The target is a MoaD/ThiS family protein from Alphaproteobacteria.

Target sequence: MVDIDFMEIQLKLYGSSKLLSDKETLLIELPENSNIEQLRNSLSKIISNKYSKSNLGNLPKSAAFFSKNDEVINDNYKLKDKELISIIPPIGGG

Starting minibinder sequence: SDELEKLSLEELKKMLEVVKKKYDEINEKGAEVSDDFLDLLMEMFEGNELRSYRLYAKYMKQRSPEPRRDAVRSLYRVLKERIEELENQ

Here is the predicted structure of the unmutated complex.
Amino acid sequence: MVDIDFMEIQLKLYGSSKLLSDKETLLIELPENSNIEQLRNSLSKIISNKYSKSNLGNLPKSAAFFSKNDEVINDNYKLKDKELISIIPPIGGG
Amino acid sequence: SDELEKLSLEELKKMLEVVKKKYDEINEKGAEVSDDFLDLLMEMFEGNELRSYRLYAKYMKQRSPEPRRDAVRSLYRVLKERIEELENQ
Repeated sequence: MVDIDFMEIQLKLYGSSKLLSDKETLLIELPENSNIEQLRNSLSKIISNKYSKSNLGNLPKSAAFFSKNDEVINDNYKLKDKELISIIPPIGGG
Repeated sequence: SDELEKLSLEELKKMLEVVKKKYDEINEKGAEVSDDFLDLLMEMFEGNELRSYRLYAKYMKQRSPEPRRDAVRSLYRVLKERIEELENQ
């Protein structure tokens, strides 16, 4: 078995994504060297397990992610431990 | 808790006028949503302190034509709904 190290990402929540937490940020644990695509997959699992009756089902696929410097982050971007990024849902949420 | 909730009816209506014109062009003629129009939206959103909306418009500049049209359609509906809520208070 290969041991996998984990890292923690801070998601600043906007719009409908605020349903994911009572706090301004959501902490997500991911394997080291994960990219945004893997973050979307993790969010999909969280939503499907805890929020299956909400209008959040499309959020992981449709949301945009931004760095702390307001630069767009695409799916291939490699995340760093403790990184703060913003999750921006599509307008209207749905 | 939506950022739009802090805007007055007058501010929302001014935004709707801009968005409705493009919405109608999309539905009547299949108009494109140009980078220039998205820049206009970004300026409007910044002037009204709508950060998440501004960032999503910035994201749309990297997207193909139909996602951009969808964003405008969604924006039209959200503005219309908020205005109706305020007018029915």

Every structure we look at, and every gain, loss or tie, is a computational estimate rather than a measurement.

## Candidate 1

We begin with R51W and V78H, which make the binder, by prediction, bind the target worse. In the binder's third helix, R51 forms a salt bridge with the target's D70, and both packs against and hydrogen-bonds to its Y14. Tryptophan has no charge and keeps none of this. H78, in the fourth helix, settles against the target's G92, which apparently does not compensate. The starting design remains our parent sequence, the best so far, on which the next candidate is built.

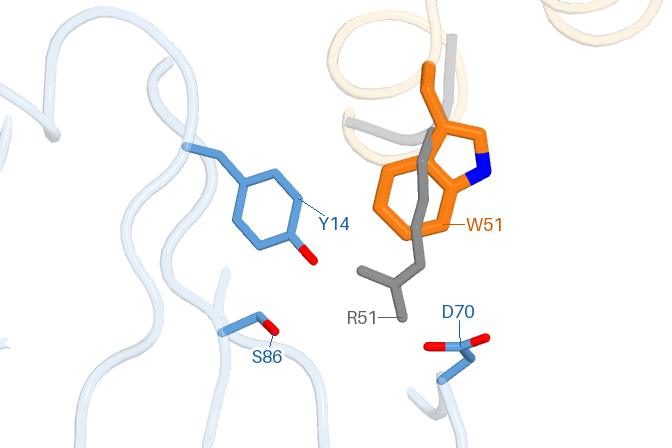
R51W near the target's Y14, D70 and S86, with the old side chain gray, the new one orange and target residues blue. Here and below, any dashes link polar atoms that lie close in one sampled model; the text follows the consensus of the predictions, so the two can differ.

## Candidate 2

Computationally, the binder carrying R51N, R54N and Q62M compares unfavorably with the parent sequence. Both arginines pair with the target's D70, and neither of the shorter, neutral asparagines keeps a steady contact. M62 lies against the target's V72 just as glutamine does, so the missing salt bridges are the likelier cause.

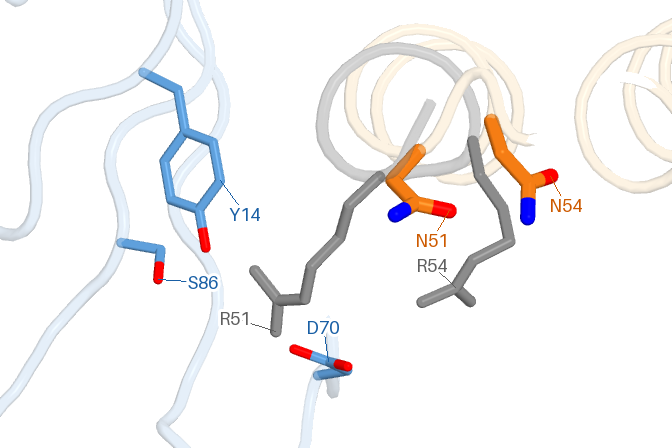
R51N and R54N beside the target's Y14, D70 and S86.

## Candidate 3

With S52L and K58Y, the modelled complex appears far less stable. In the parent sequence, S52 sits against the target's Y14 and I88, while K58 lies on F66 and hydrogen-bonds to the backbone of D70. The candidate has no reliable docked structure, so we cannot tell which change in the third helix matters.

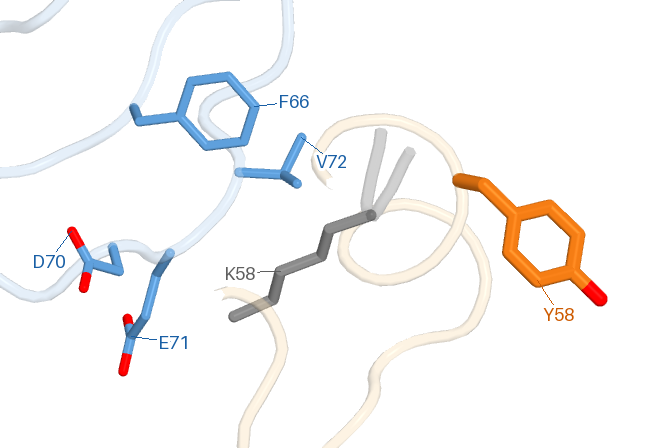
K58Y with the target's F66, D70, E71 and V72.

## Candidate 4

Once S52V, Y56F and Q62R are present, the binder's hold is predicted to loosen sharply. The parent's Y56 spreads over the target's A64, I88, P89, P90 and I91. Phenylalanine keeps the ring and drops only the hydroxyl, but the other substitutions alter side chains facing the target's Y14 and V72. With no trustworthy placement of the binder, we cannot separate their effects.

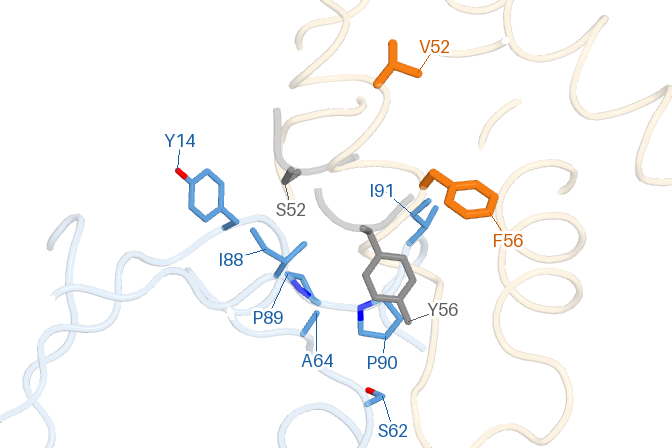
Y56F and S52V, laid onto the earlier design's pose, near the target's Y14, I88, P89, P90 and I91.

## Candidate 5

E49D and R51K make the binder a better predicted partner for the target. Position 49, in a binder loop, has no steady contact before or after. K51 keeps the salt bridge with the target's D70 but gives up arginine's contacts with Y14, and the binder's K58 gains a salt bridge with the target's E71. Keeping one charge pair while adding another plausibly explains the gain. Both substitutions enter the parent sequence.

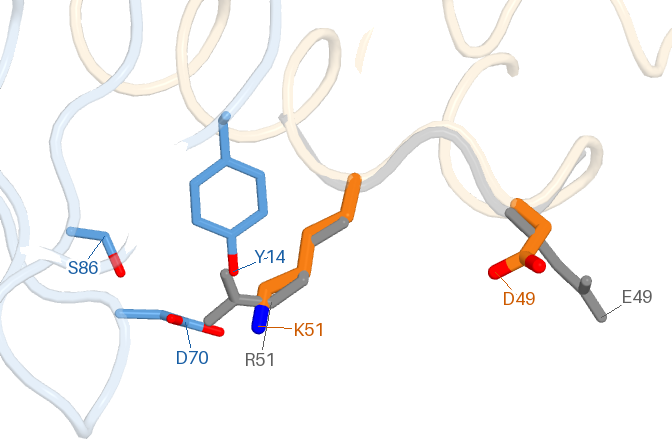
R51K and E49D, shown with the target's Y14, D70 and S86.

## Candidate 6

In the calculations, the binder carrying L75E and R77K binds far less favorably than the parent sequence. Both sit in the fourth helix, where L75 rests on the target's I91 and R77 grazes G92. A carboxylate is a poor partner for isoleucine, which may be the trouble, although the candidate yields no dependable structure to check.

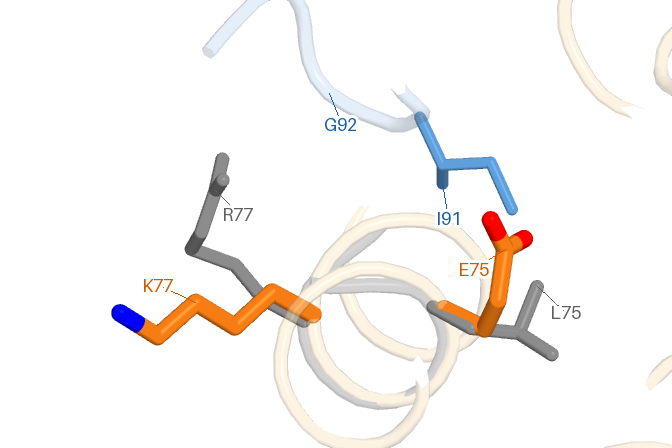
L75E and R77K, laid onto the earlier design's pose, beside the target's I91 and G92.

## Candidate 7

Carrying L55M and Y56M, the complex is predicted to be less stable. M55 preserves leucine's contacts with the target's F66, D70 and I88. M56 still reaches I88 and I91 but loses tyrosine's cover of A64, P89 and P90, and the binder's K58 comes off the target's F66. Thinner packing across this nonpolar surface may contribute, though neither substitution is tested alone.

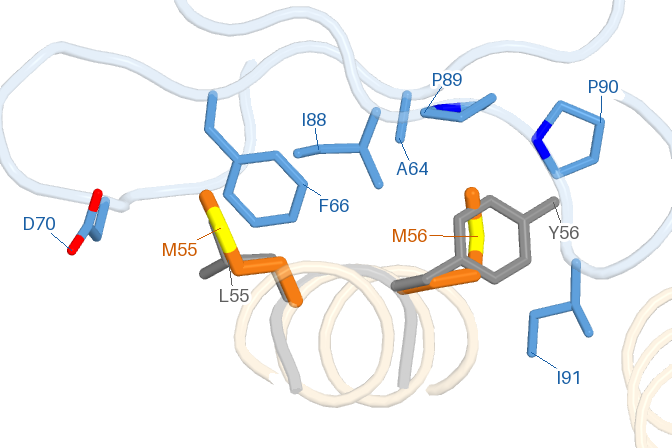
Y56M and L55M among the target's A64, F66, D70, I88, P89, P90 and I91.

## Candidate 8

Given L50Q and R82L, we expect the binder's grip to slacken greatly. Neither L50, in a loop, nor R82, in the fourth helix, steadily touches the target, yet the candidate cannot be docked with confidence. The contacts do not explain this; an effect on the binder's own fold is one possibility.

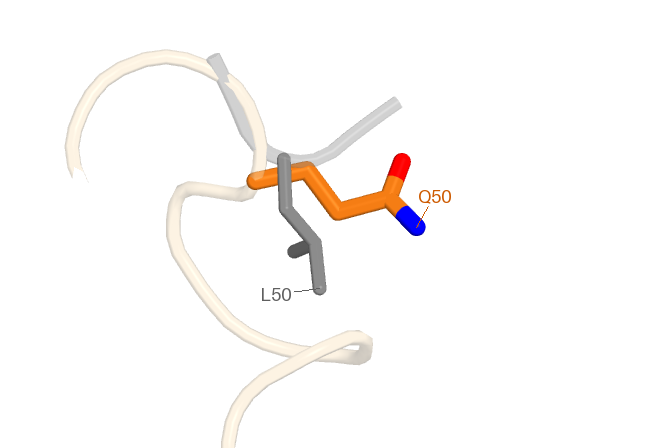
L50Q, with no target residue close enough to be drawn.

## Candidate 9

S52F, S74W and R77K make predicted binding much worse. Two small serines become large aromatics, one facing the target's Y14 and I88, the other facing I91, while the arginine near G92 becomes lysine. Crowding is conceivable, but the binder's position is too uncertain to show it.

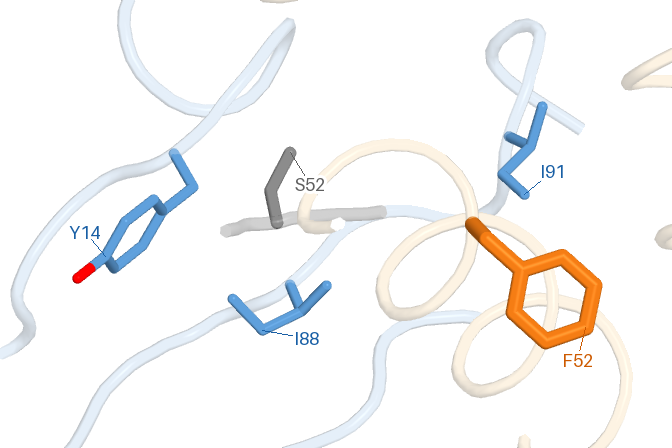
S52F, laid onto the earlier design's pose, with the target's Y14, I88 and I91.

## Candidate 10

Computationally, the binder carrying Y56S and Q62Y binds comparably to the parent sequence, which we keep. Serine gives up most of tyrosine's packing, retaining the target's I91, but adds a hydrogen bond to the backbone of P89. Y62 lies on the target's V72, as glutamine does. The new bond or the larger side chain at 62 may offset the loss, so a ring at binder position 56 is not indispensable.

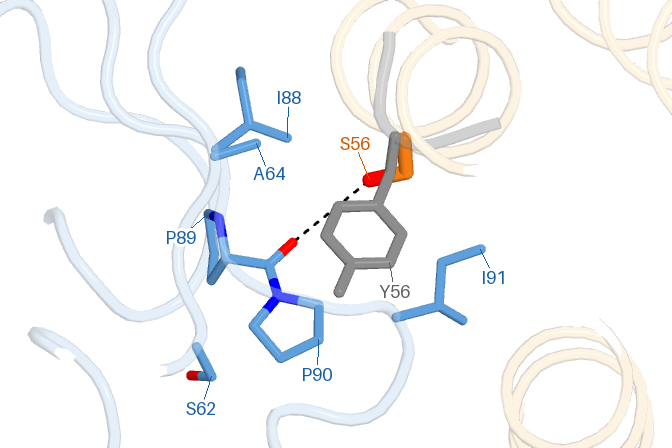
Y56S with the target's S62, A64, I88, P89, P90 and I91.

## Candidate 11

With L55M, L75W and R77F, the modelled complex looks much less stable. M55 keeps the target's F66 and I88 but leaves D70, W75 stays on I91, and F77 makes no steady contact. Notice what happens elsewhere: the binder's K51 and K58 lose their salt bridges to the target's D70 and E71, and K58 also leaves F66. These indirect losses probably outweigh a new hydrogen bond from the binder's Y56 to the target's S62 backbone.

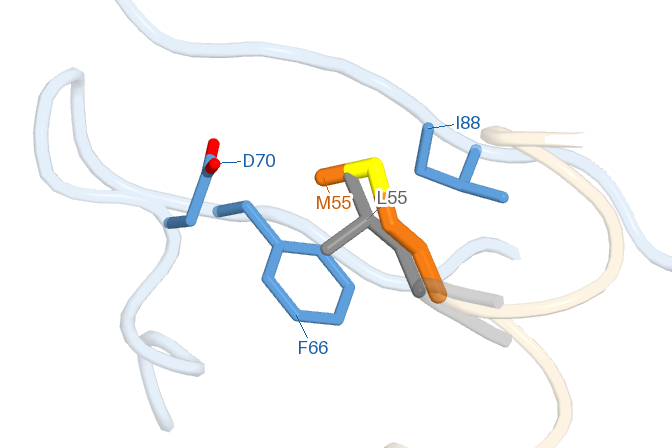
L55M against the target's F66, D70 and I88.

## Candidate 12

When S74V and R77H are present, the predicted hold loosens markedly. The parent's S74 touches the target's I91, so valine might seem a natural nonpolar match, but its branched side chain suits helices poorly. Histidine, meanwhile, lacks arginine's reach near G92. No credible docked structure emerges to test either idea.

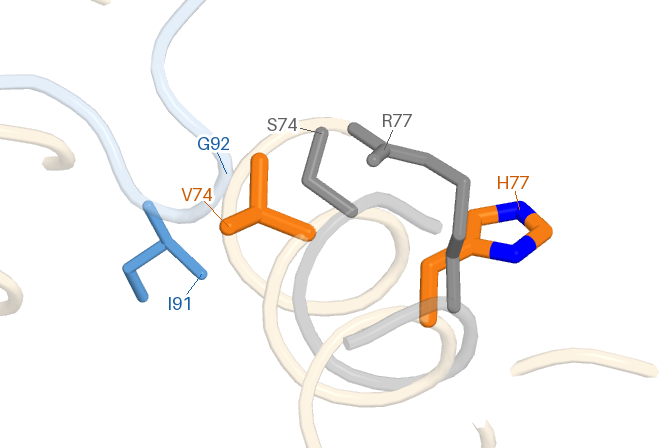
S74V and R77H, laid onto the earlier design's pose, near the target's I91 and G92.

## Candidate 13

G47A, N48K and P67E improve the binder's predicted binding. None of these positions steadily touches the target before or after, so their contacts offer no explanation. Positions 47 and 48 are in the second helix and 67 is in the fourth, and replacing glycine, asparagine and proline with residues that generally favor helices may steady the fold. All three join the parent sequence.

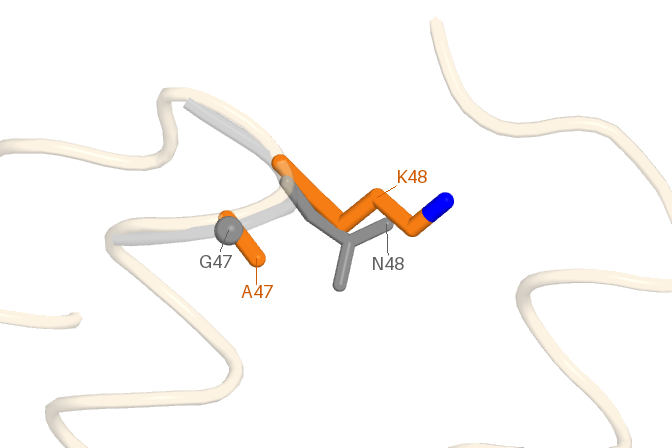
G47A and N48K, with no target residue near enough to appear.

## Candidate 14

By computation, the binder carrying L55K, R77E and V78I compares very unfavorably with the parent sequence. K55 keeps the target's F66 and I88, reaches Y14 and pairs with D70. The binder's K58 also pairs with D70, but K51 loses that bridge, and S52 comes away from the target's Y14 and I88. The parent's R77 now hydrogen-bonds to the target's G92 backbone, a bond E77 loses, while I78, like valine, only brushes I91 and G92. The new charge pairs seem to come at the expense of existing contacts.

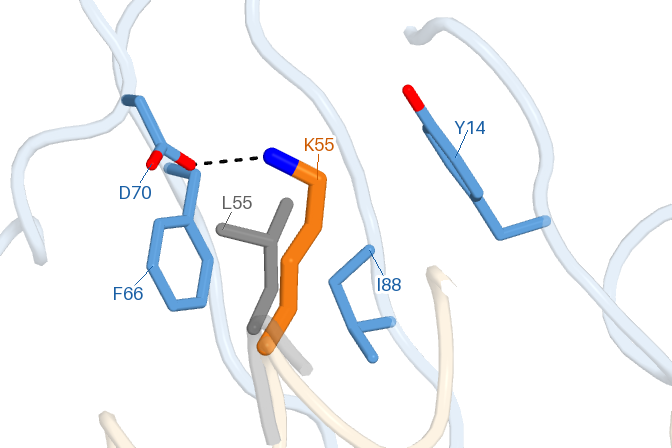
L55K with the target's Y14, F66, D70 and I88.

## Candidate 15

Carrying E5D and S52H, the complex appears more stable in the model. Position 5 is in a loop and has no steady target contact. H52 keeps the target's Y14, trades I88 for P89 and I91, and hydrogen-bonds to the P89 backbone, although the binder's S74 and L75 stop packing on I91. Histidine offers both a flat ring and a polar group, which may be what the leucine, valine and phenylalanine candidates lack, though each carries other changes too. Both substitutions are carried forward.

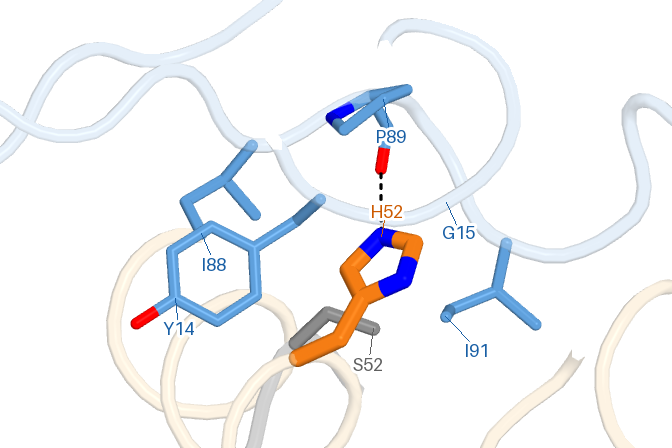
S52H among the target's Y14, G15, I88, P89 and I91.

## Candidate 16

With K51Y and Y59V in place, the binder's hold is expected to weaken. The parent's K51 now lies on the target's Y14 and pairs with D70, though close to the like-charged K12. Y51 keeps Y14 and avoids that repulsion, but replaces the salt bridge with a hydrogen bond. V59 touches the target's A64, F66 and V72, as tyrosine does, with less bulk. The binder's Y56 also slips off I88 and P89, while L75 regains I91. Lost charge and looser packing may both contribute.

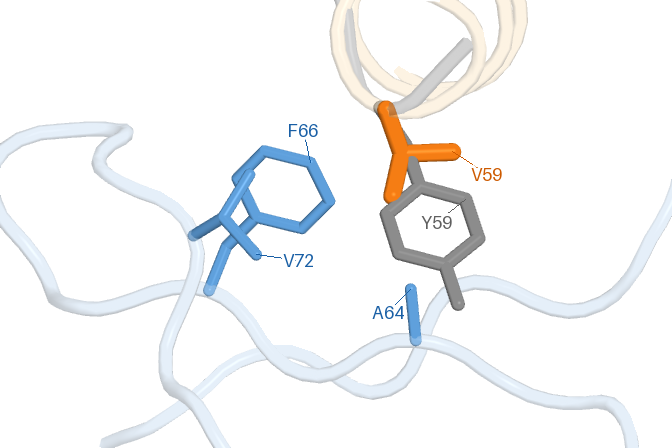
Y59V facing the target's A64, F66 and V72.

## Candidate 17

K51R and R54Y leave predicted binding about the same. R51 keeps the contact with the target's Y14 and the salt bridge to D70, without the close approach to K12. Y54 gives up the other bridge to D70 and only skims it. These effects may cancel, or the charge at 54 may simply matter less. The parent sequence stays.

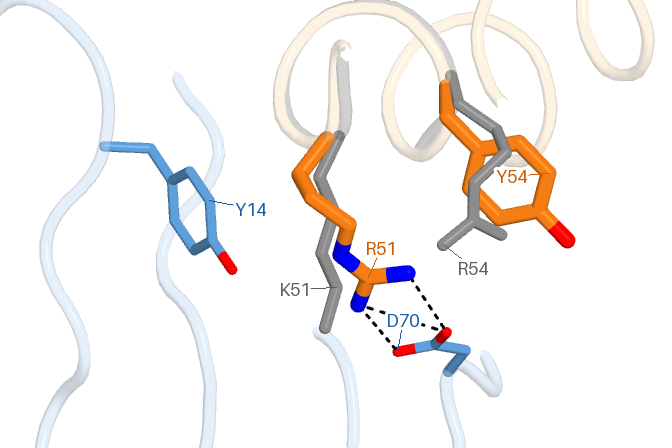
K51R and R54Y beside the target's Y14 and D70.

## Candidate 18

In the computation, the binder carrying K51F, L55Y and K58F fares far worse than the parent sequence. The lysines that pair with the target's D70 and E71 both disappear, and a larger ring replaces the leucine on F66 and I88. Lost charge pairing and crowding are reasonable suspects, but there is no reliable arrangement to inspect.

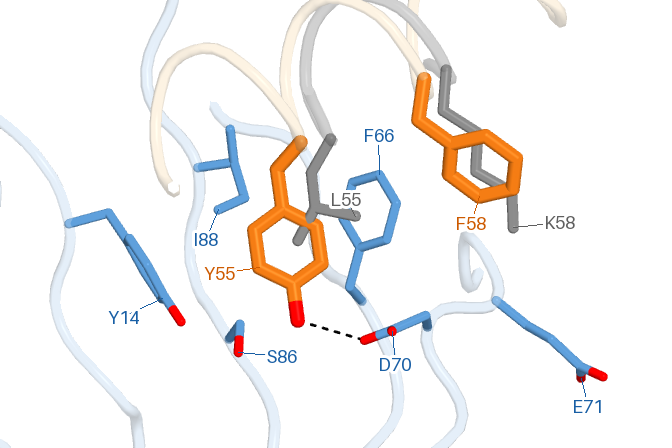
L55Y and K58F with the target's Y14, F66, D70, E71, S86 and I88.

## Candidate 19

With Y56K and S74V, the predicted complex is far less stable. The parent's Y56 covers the target's I88, P89, P90 and I91, an unwelcoming surface for a charge, while S74 now only grazes I91. Yet S74V also appears in an earlier candidate that fares badly, and the docking is again uncertain, so we cannot single out the lysine.

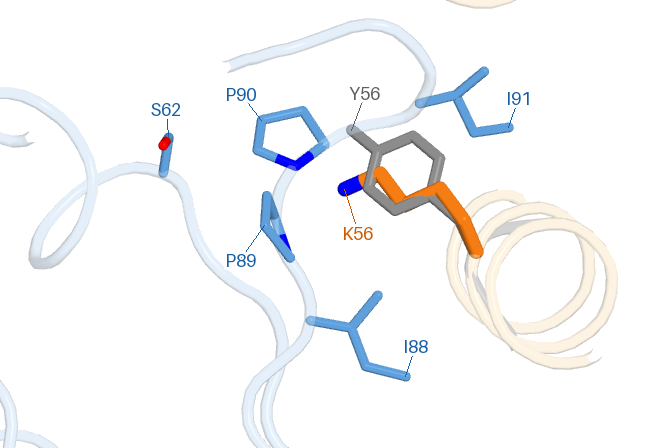
Y56K near the target's S62, I88, P89, P90 and I91.

## What the target wants

The best design is candidate 15, which carries E5D, G47A, N48K, E49D, R51K, S52H and P67E. It is predicted to bind far better than the starting design, with a confidently modelled interface.

Final sequence: SDELDKLSLEELKKMLEVVKKKYDEINEKGAEVSDDFLDLLMEMFEAKDLKHYRLYAKYMKQRSPEERRDAVRSLYRVLKERIEELENQ

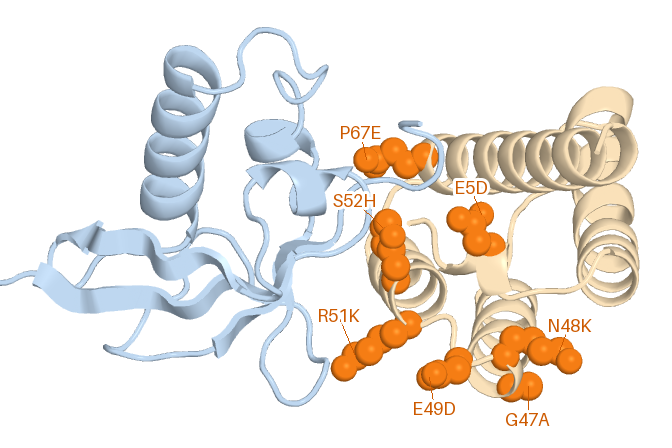
The whole final complex, with the target pale blue, the binder pale orange and side chains that differ from the start as orange spheres.

The predictions favor an interface carried by the binder's third helix. Toward the target's acidic D70 and E71, they favor positive charges: lysine or arginine at 51 and lysine at 58, with R54 apparently more replaceable. Toward the nonpolar surface, they favor L55 on F66 and I88, Y59 on A64, F66 and V72, Y53 on I91, and Y56 across I88 to I91, although serine at 56 is tolerated alongside Y62. At binder position 52 they favor histidine, which packs on the target's Y14, P89 and I91 and bonds to the P89 backbone.

In the fourth helix, the binder's R77 bonds to the target's G92 backbone and V78 rests on I91. Away from the interface, helix-friendly residues appear to help.

The predictions disfavor candidates with a neutral residue at binder position 51, a purely hydrophobic one at 52, an aromatic at 58, a charge at 55, 56 or 75, or any tested replacement of L55, S74 or R77. Because every substitution comes with others, these preferences are inferences from combinations.